Student: What is the target, and where does the binder sit?

Tutor: It is TsaE, a tRNA threonylcarbamoyladenosine biosynthesis protein from an Anaerolineae bacterium. The binder, a nanobody, sits against helices and neighbouring loops. All structures and binding outcomes here are computed, not measured.

Student: The target sequence is: MTILISTSPEQTRQIGYYLGQLLDAGDVICLDGDLGAGKTTFSAGVGEGWGTEHPLTSPTFVIVQQYDRALDRQVLYHLDAYRLDAEGDAESVGLLDIFDANGAVLIEWPEKIRSWLPDDHLWIHFTIDDNDDSRRTLTLQAAGNRSLMLLDVLKAKFGD

The starting nanobody, numbered sequentially, is: QVQLQESGGGLVQAGGSLRLSCAASGTISGAKFIGWYRQAPGKERELVAGIYNDILPIYADSVKGRFTISRDNAKNTVYLQMNSLKPEDTAVYYCAVFIKSYGKGRDTPIYWGQGTQVTVSS

The two are predicted to dock like this:
């Protein structure tokens, strides 16, 4: 468990940007936390760092969005599970195919699909500070060797 | 099937320098990540420096400006140049190589060396 502190939307976006530069096919990044906790700002940073041709926007009504980049055939999937009410809904959006595809997956509201998550994933919990509403705490937990390596890199860059 | 052997550790006075080497038994070209980690007594192992995708060097803030990671692909060797050493740098240093995984499955093999002791006296 690793804690990173952000004191502004810019810092939250920068952490996302750095992670985005590292993402590769098969990576699964889970963004947990309430509305307004920084998940969308972080996701925009991830898209920028990964190099999407178009900016990431909230996929709330679309549920799953796919983003391409010019340099290779990889894709970035941006999934918002907020409106999924049952695990049957996850199957109807083709979640297993997304995890098996040549792409990275960024998931908002991942608790809705916890039983579908691959063994190797990075979970980031966003918390707003009770005493400072400009501050965000990002609590990182890695499952699997790949996600642990990503966590180690983020800690080295943004820890302390 | 990659074996890693660290060398170059030892005892050094504060302010001194050491160069660690990590020799690999197989090719490390194209590895997803090559890194130096360290573990001090009673602490968790932490990343010190790494090379991501052969291109992006990464340094922990505690060593930035003092340590330099490099590699020699012809020799399958990764180096950590450690300058301006401090007692806080005392640890066992490990090299690690993360191999690219293509296709299905998310197993990303990590190969670890045996470690080399670095002791910095004040």
């Amino acid at each position: 468990m690793t804690i990173l502190i952000s004191t502004s939307p810019e810092q939250t976006r920068q952490i996302g940007y750095y992670l985005g530069q590292l993402l590769d096919a098969g990576d699964v990044i889970c963004l947990d936390g309430d509305l307004g906790a920084g998940k969308t700002t972080f996701s925009a940073g991830v898209g920028e760092g990964w190099g999407t041709e178009h900016p990431l926007t909230s996929p709330t009504f679309v549920i799953v969005q796919q983003y391409d980049r010019a340099l290779d055939r990889q894709v970035l999937y941006h999934l918002d599970a907020y409106r999924l009410d049952a695990e049957g809904d996850a199957e109807s959006v083709g979640l297993l195919d997304i995890f098996d595809a040549n792409g990275a997956v960024l998931i908002e509201w991942p608790e809705k699909i916890r039983s579908w998550l691959p063994d190797d994933h990075l979970w980031i919990h966003f918390t707003i500070d009770d005493n400072d509403d400009s501050r965000r705490t990002l609590t990182l937990q890695a499952a699997g060797n790949r996600s642990l390596m990503l966590l180690d890199v983020l800690k080295a860059k943004f820890g302390d | 099937q990659v074996q890693l052997q660290e060398s170059g550790g030892g005892l050094v006075q504060a302010g001194g320098s050491l160069r660690l080497s990590c020799a690999a038994s197989g090719t490390i070209s194209g590895a997803k990540f090559i890194g130096w980690y360290r573990q001090a007594p009673g602490k968790e192992r932490e990343l010190v420096a790494g090379i991501y995708n052969d291109i992006l060097p990464i340094y922990a803030d505690s060593v930035k400006g003092r340590f330099t990671i490099s590699r020699d692909n012809a020799k399958n060797t990764v180096y950590l140049q450690m300058n301006s050493l401090k007692p806080e740098d005392t640890a066992v240093y490990y090299c690690a190589v993360f191999i690219k995984s293509y296709g299905k499955g998310r197993d990303t093999p990590i190969y670890w060396g045996q470690g080399t002791q670095v002791t910095v006296s004040s």

The site includes the target's helical L22, N145, R146, M149 and V153, and loop residues D24 to G26. What do the nanobody mutations F33L and I110V do?

Tutor: Computed binding goes up, making this mutant the current lead. In CDR1, L33 keeps target M149 but leaves V153; in CDR3, V110 only grazes target N145. These reduced contacts don't explain the gain.

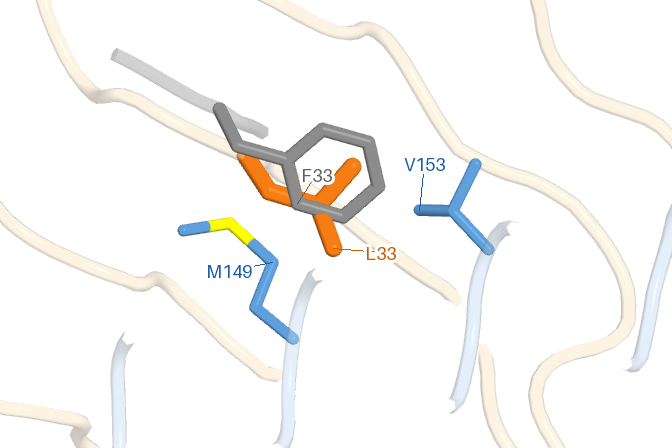
F33L beside target M149 and V153, with the old side chain gray, the new one orange and the target blue. The close-ups each come from a single predicted structure, whose polar contacts are dashed; some don't hold up in repeat predictions, and the text doesn't count them.

Student: What about R106F and D107Q in CDR3?

Tutor: Computed binding holds steady, so the lead stays. F106 adds target A25 to the arginine's contact with G26, while Q107 loses a faint touch on target N145.

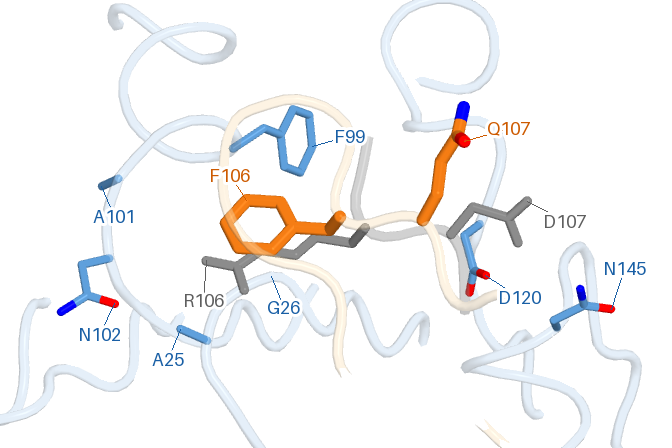
R106F and D107Q with target A25, G26 and N145.

Student: And Y52F with T108A?

Tutor: Computed binding goes down; neither is kept. Lacking the hydroxyl, CDR2's F52 loses hydrogen bonds to target R146 and the L22 backbone. A108 stops packing against R146, and the pose shifts. Either mutation could be responsible.

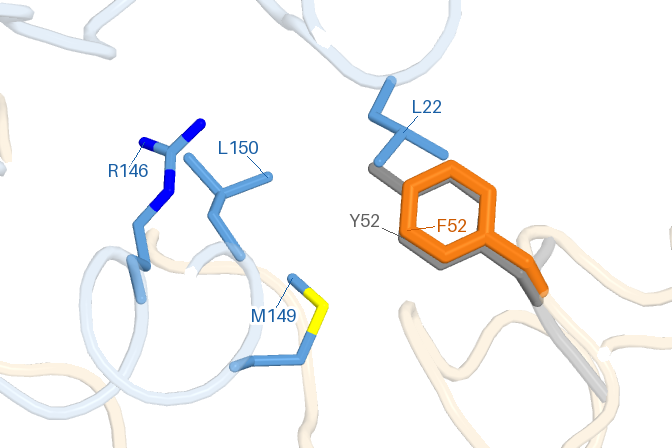
Y52F with target L22, R146 and M149.

Student: How do Y52I and K104N fare?

Tutor: They leave computed binding level and are dropped. I52 also loses those hydrogen bonds, but lies against target L22 and V153, while N104 merely brushes the target's loop. Hydrophobic packing may compensate, so the hydroxyl looks dispensable.

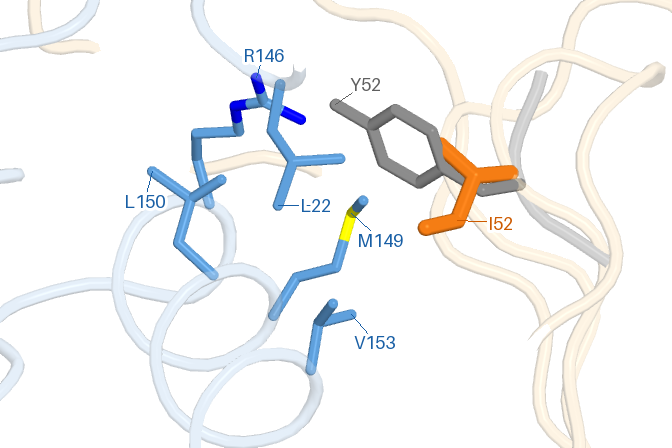
Y52I with target L22, M149 and V153.

Student: What happens with G103A and R106K?

Tutor: The lead stands, with computed binding unchanged. Position 103 has no lasting target contact either way, and K106 lets go of target G26 at no apparent cost.

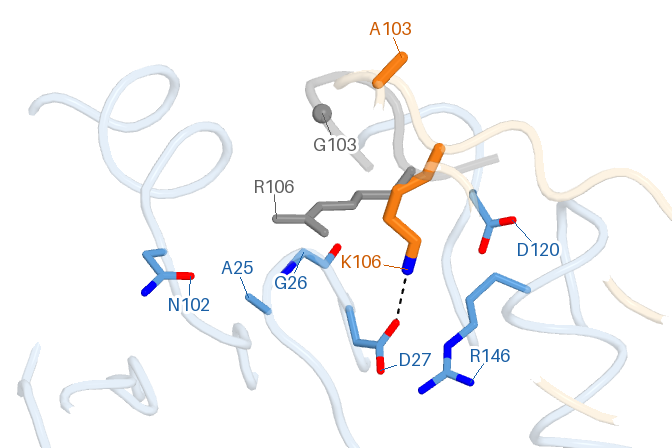
R106K and G103A near target A25 and G26.

Student: And L56M with F98Y?

Tutor: Up goes computed binding, and this becomes the current lead. CDR2's L56 hardly reached target L22, whereas the longer, flexible methionine rests on Y18 and L22. CDR3's Y98 keeps target M149 and adds polar N145. Either broader contact could help.

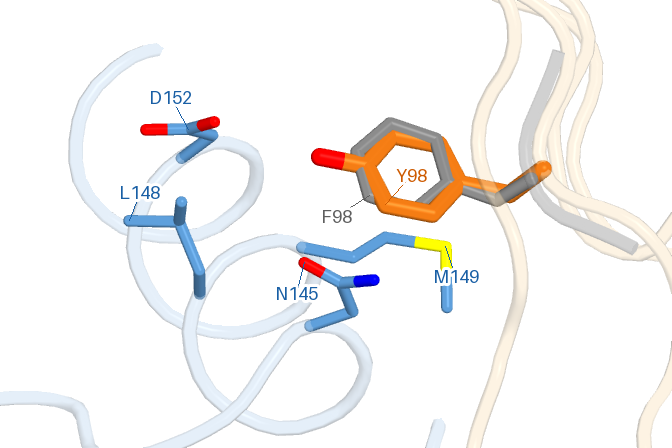
F98Y with target N145 and M149.

Student: What do K32R and R106Y do?

Tutor: Computed binding barely moves, so neither carries forward. Like the lysine, R32 forms a salt bridge with target D24 and sits near positive R146, now packing against it too. Y106 trades target G26 for a glancing touch on D120.

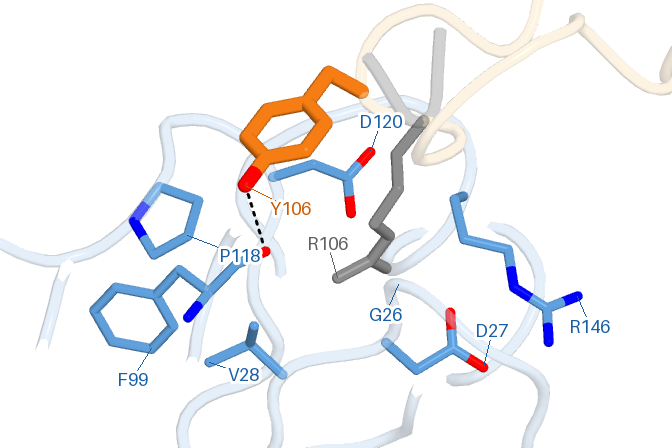
R106Y with target G26 and D120.

Student: What about I58L and Y98D?

Tutor: Computed binding goes down sharply, and both are discarded. L58 still meets target V153, but D98 loses N145. Replacing a ring with a charge beside hydrophobic M149 and near acidic target D152 is the likelier cause.

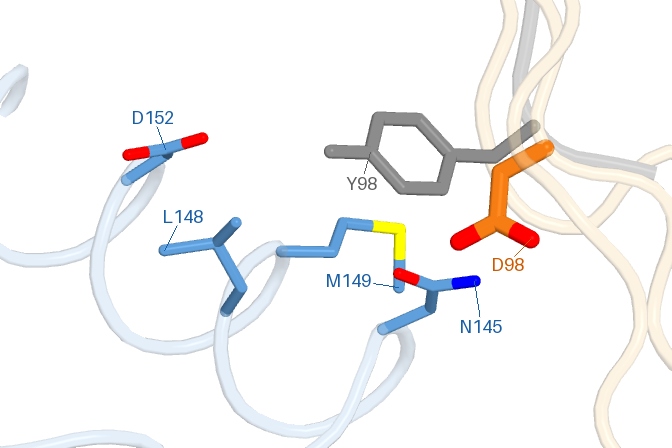
Y98D with target N145, M149 and D152.

Student: And L33R with Y52R?

Tutor: Computed binding plunges, leaving the lead in place. No reliable pose emerges, so the new contacts are unknown. Both original residues lay against target M149, where burying charges near R146 is plausibly costly.

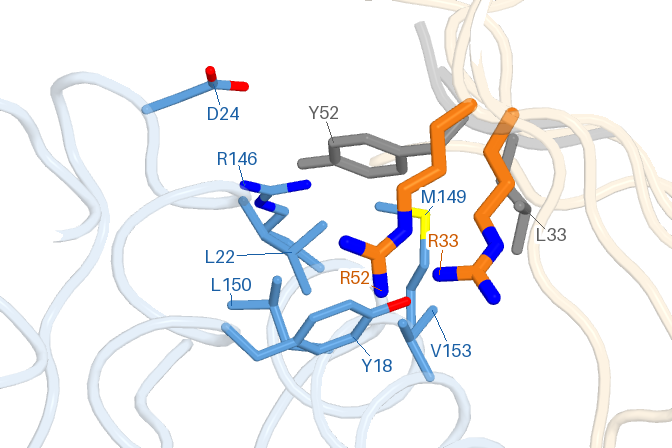
Y52R and L33R laid onto the earlier pose, with target L22, R146 and M149.

Student: How do R106K and V110A compare?

Tutor: Computed binding is much the same, and the lead stays. K106 retains target G26, and A110 skims target N145 as valine did. Nanobody Y52 loses target M149 without evident penalty.

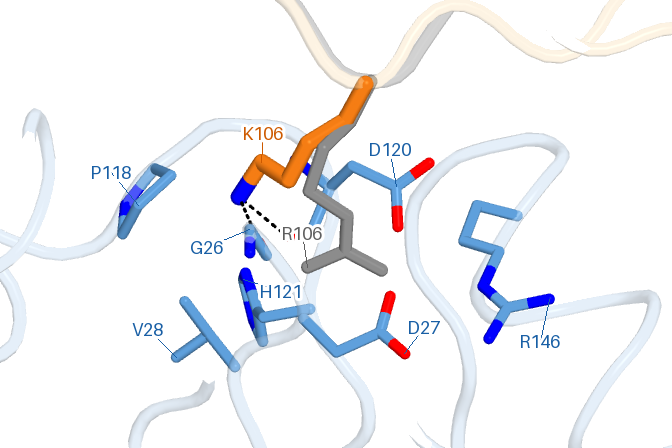
R106K near target G26.

Student: What happens with Y52K and Y98D?

Tutor: Computed binding goes far down, so neither is kept. The complex has no trustworthy pose. Both rings that packed against target M149 become charged, which probably suits that surface poorly.

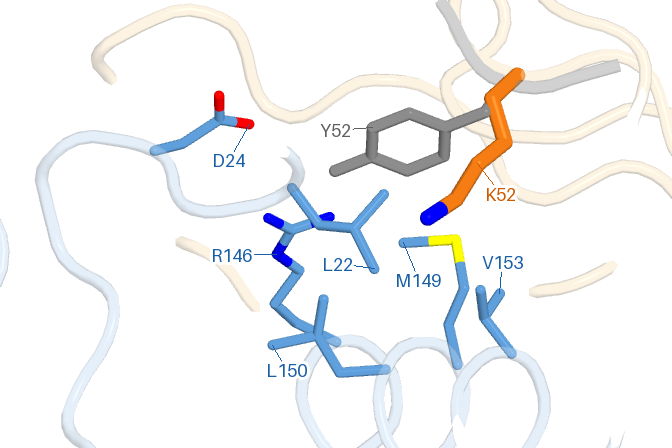
Y52K laid onto the earlier pose, with target L22, R146 and M149.

Student: And K32D with P109L?

Tutor: This mutant becomes the current lead as computed binding goes up. D32 turns a like-charge encounter with target R146 into a salt bridge. Nanobody K100 takes over the pairing with target D24, though it also nears R146. L109, like the proline, scarcely meets target N145, but neighbouring T108 now packs there. Either mutation may contribute.

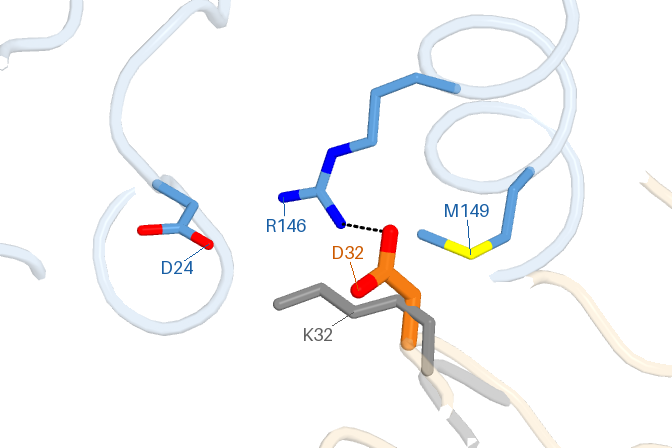
K32D with target D24, R146 and M149.

Student: What about L33F and L109Y?

Tutor: Computed binding stays flat; neither is adopted. F33 regains target V153 and Y109 remains marginal at N145, while nanobody D32 loses target R146 and M149. Gains and losses may cancel.

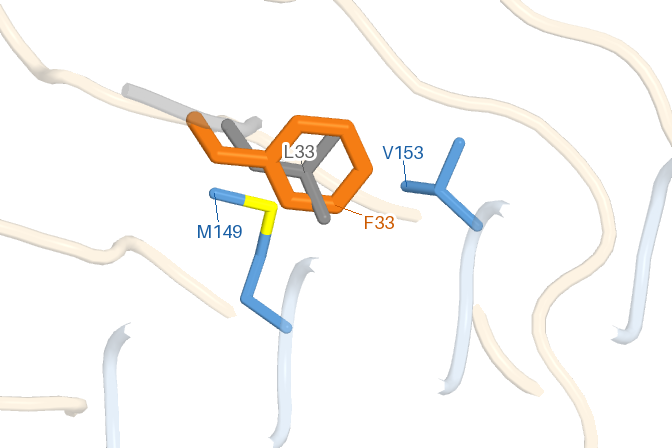
L33F with target M149 and V153.

Student: What do D32S and R106K do?

Tutor: There is no real change in computed binding, or in the lead. K106 hydrogen-bonds to the backbone of target F99 instead of A25. S32 keeps target M149 but loses the R146 salt bridge, suggesting that removing the positive charge matters more than adding a negative one.

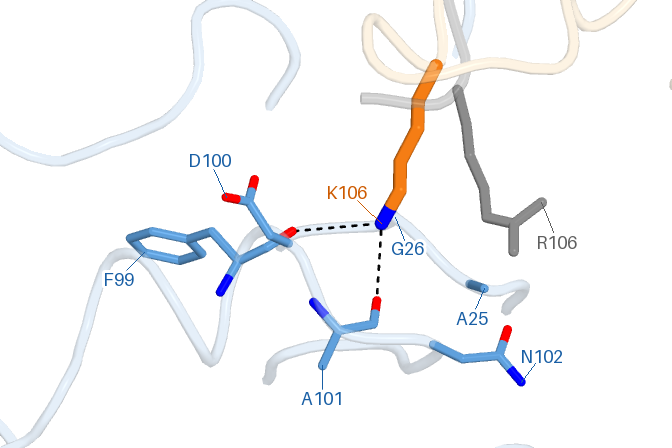
R106K with target A25 and F99.

Student: And Y52G with Y98H?

Tutor: Computed binding goes down steeply, and both are dropped. Glycine has no side chain to cover target L22 and M149, H98 loses N145, and nanobody M56 leaves target Y18. Lost packing probably explains it.

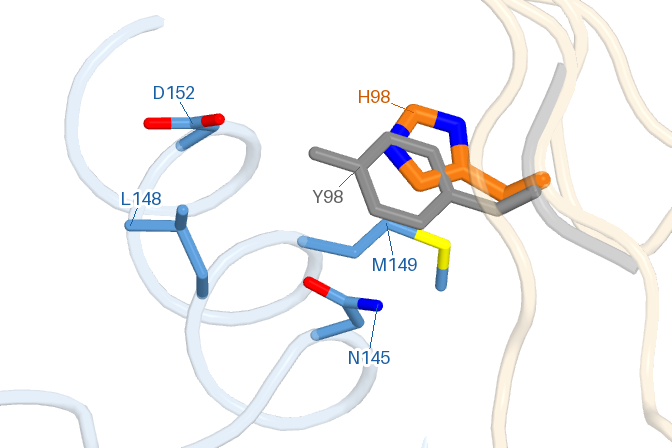
Y98H with target N145 and M149.

Student: How do Y59K and R106Q fare?

Tutor: Computed binding is essentially unaffected, so the lead remains. Position 59 in CDR2 only skirts target A156 either way, and Q106 gives up the hydrogen bond and packing with target A25.

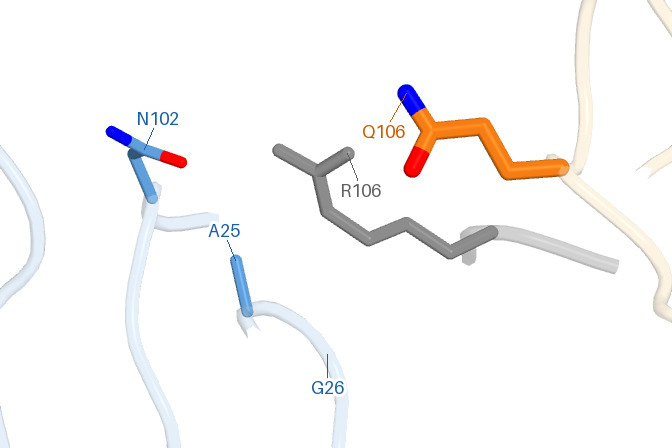
R106Q near target A25 and G26.

Student: What about D32E and Y59F?

Tutor: The lead holds, as computed binding is similar. The longer E32 preserves the salt bridge to target R146 and the contact with M149, while F59 stays peripheral to target A156.

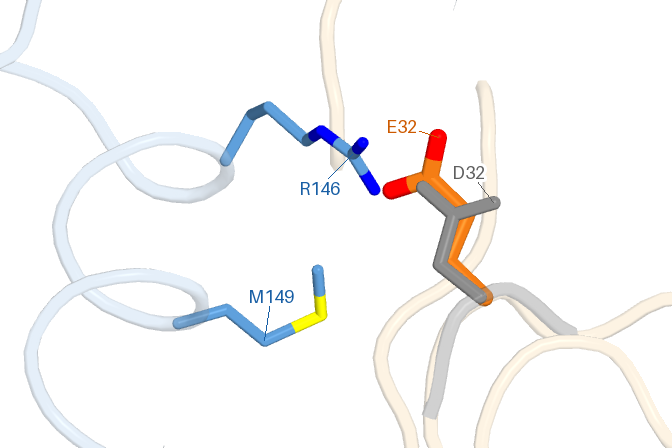
D32E with target R146 and M149.

Student: Which design is best overall?

Tutor: The current lead, carrying K32D, F33L, L56M, F98Y, P109L and I110V. Its computed binding is far above the starting design's, and its interface is confidently predicted.

Its sequence is: QVQLQESGGGLVQAGGSLRLSCAASGTISGADLIGWYRQAPGKERELVAGIYNDIMPIYADSVKGRFTISRDNAKNTVYLQMNSLKPEDTAVYYCAVYIKSYGKGRDTLVYWGQGTQVTVSS

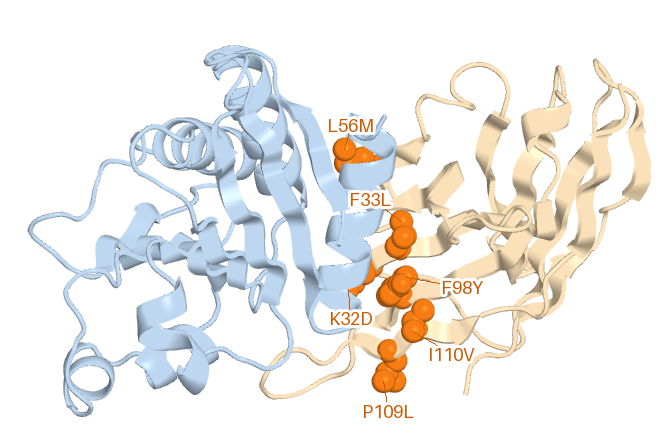
The final complex, with the target pale blue, the binder pale orange and side chains that differ from the start as orange spheres.

Student: So what does this target want from a binder?

Tutor: The predictions favor uncharged packing over target L22, M149 and V153: leucine or phenylalanine at nanobody position 33, tyrosine or isoleucine at 52, methionine at 56 reaching target Y18, and tyrosine at 98 reaching target N145. Position 32, facing target R146, appears to suit an acid or serine, with nanobody K100 meeting target D24.

Nanobody framework residues Y37, L47 and D61 contact target D152, V153 and A156, but were never varied. Positions 59 and 106 look tolerant. Since mutations came in pairs, individual effects are inferred, but the predictions argue against arginine at 33, a positive charge or glycine at 52, and aspartate or histidine at 98.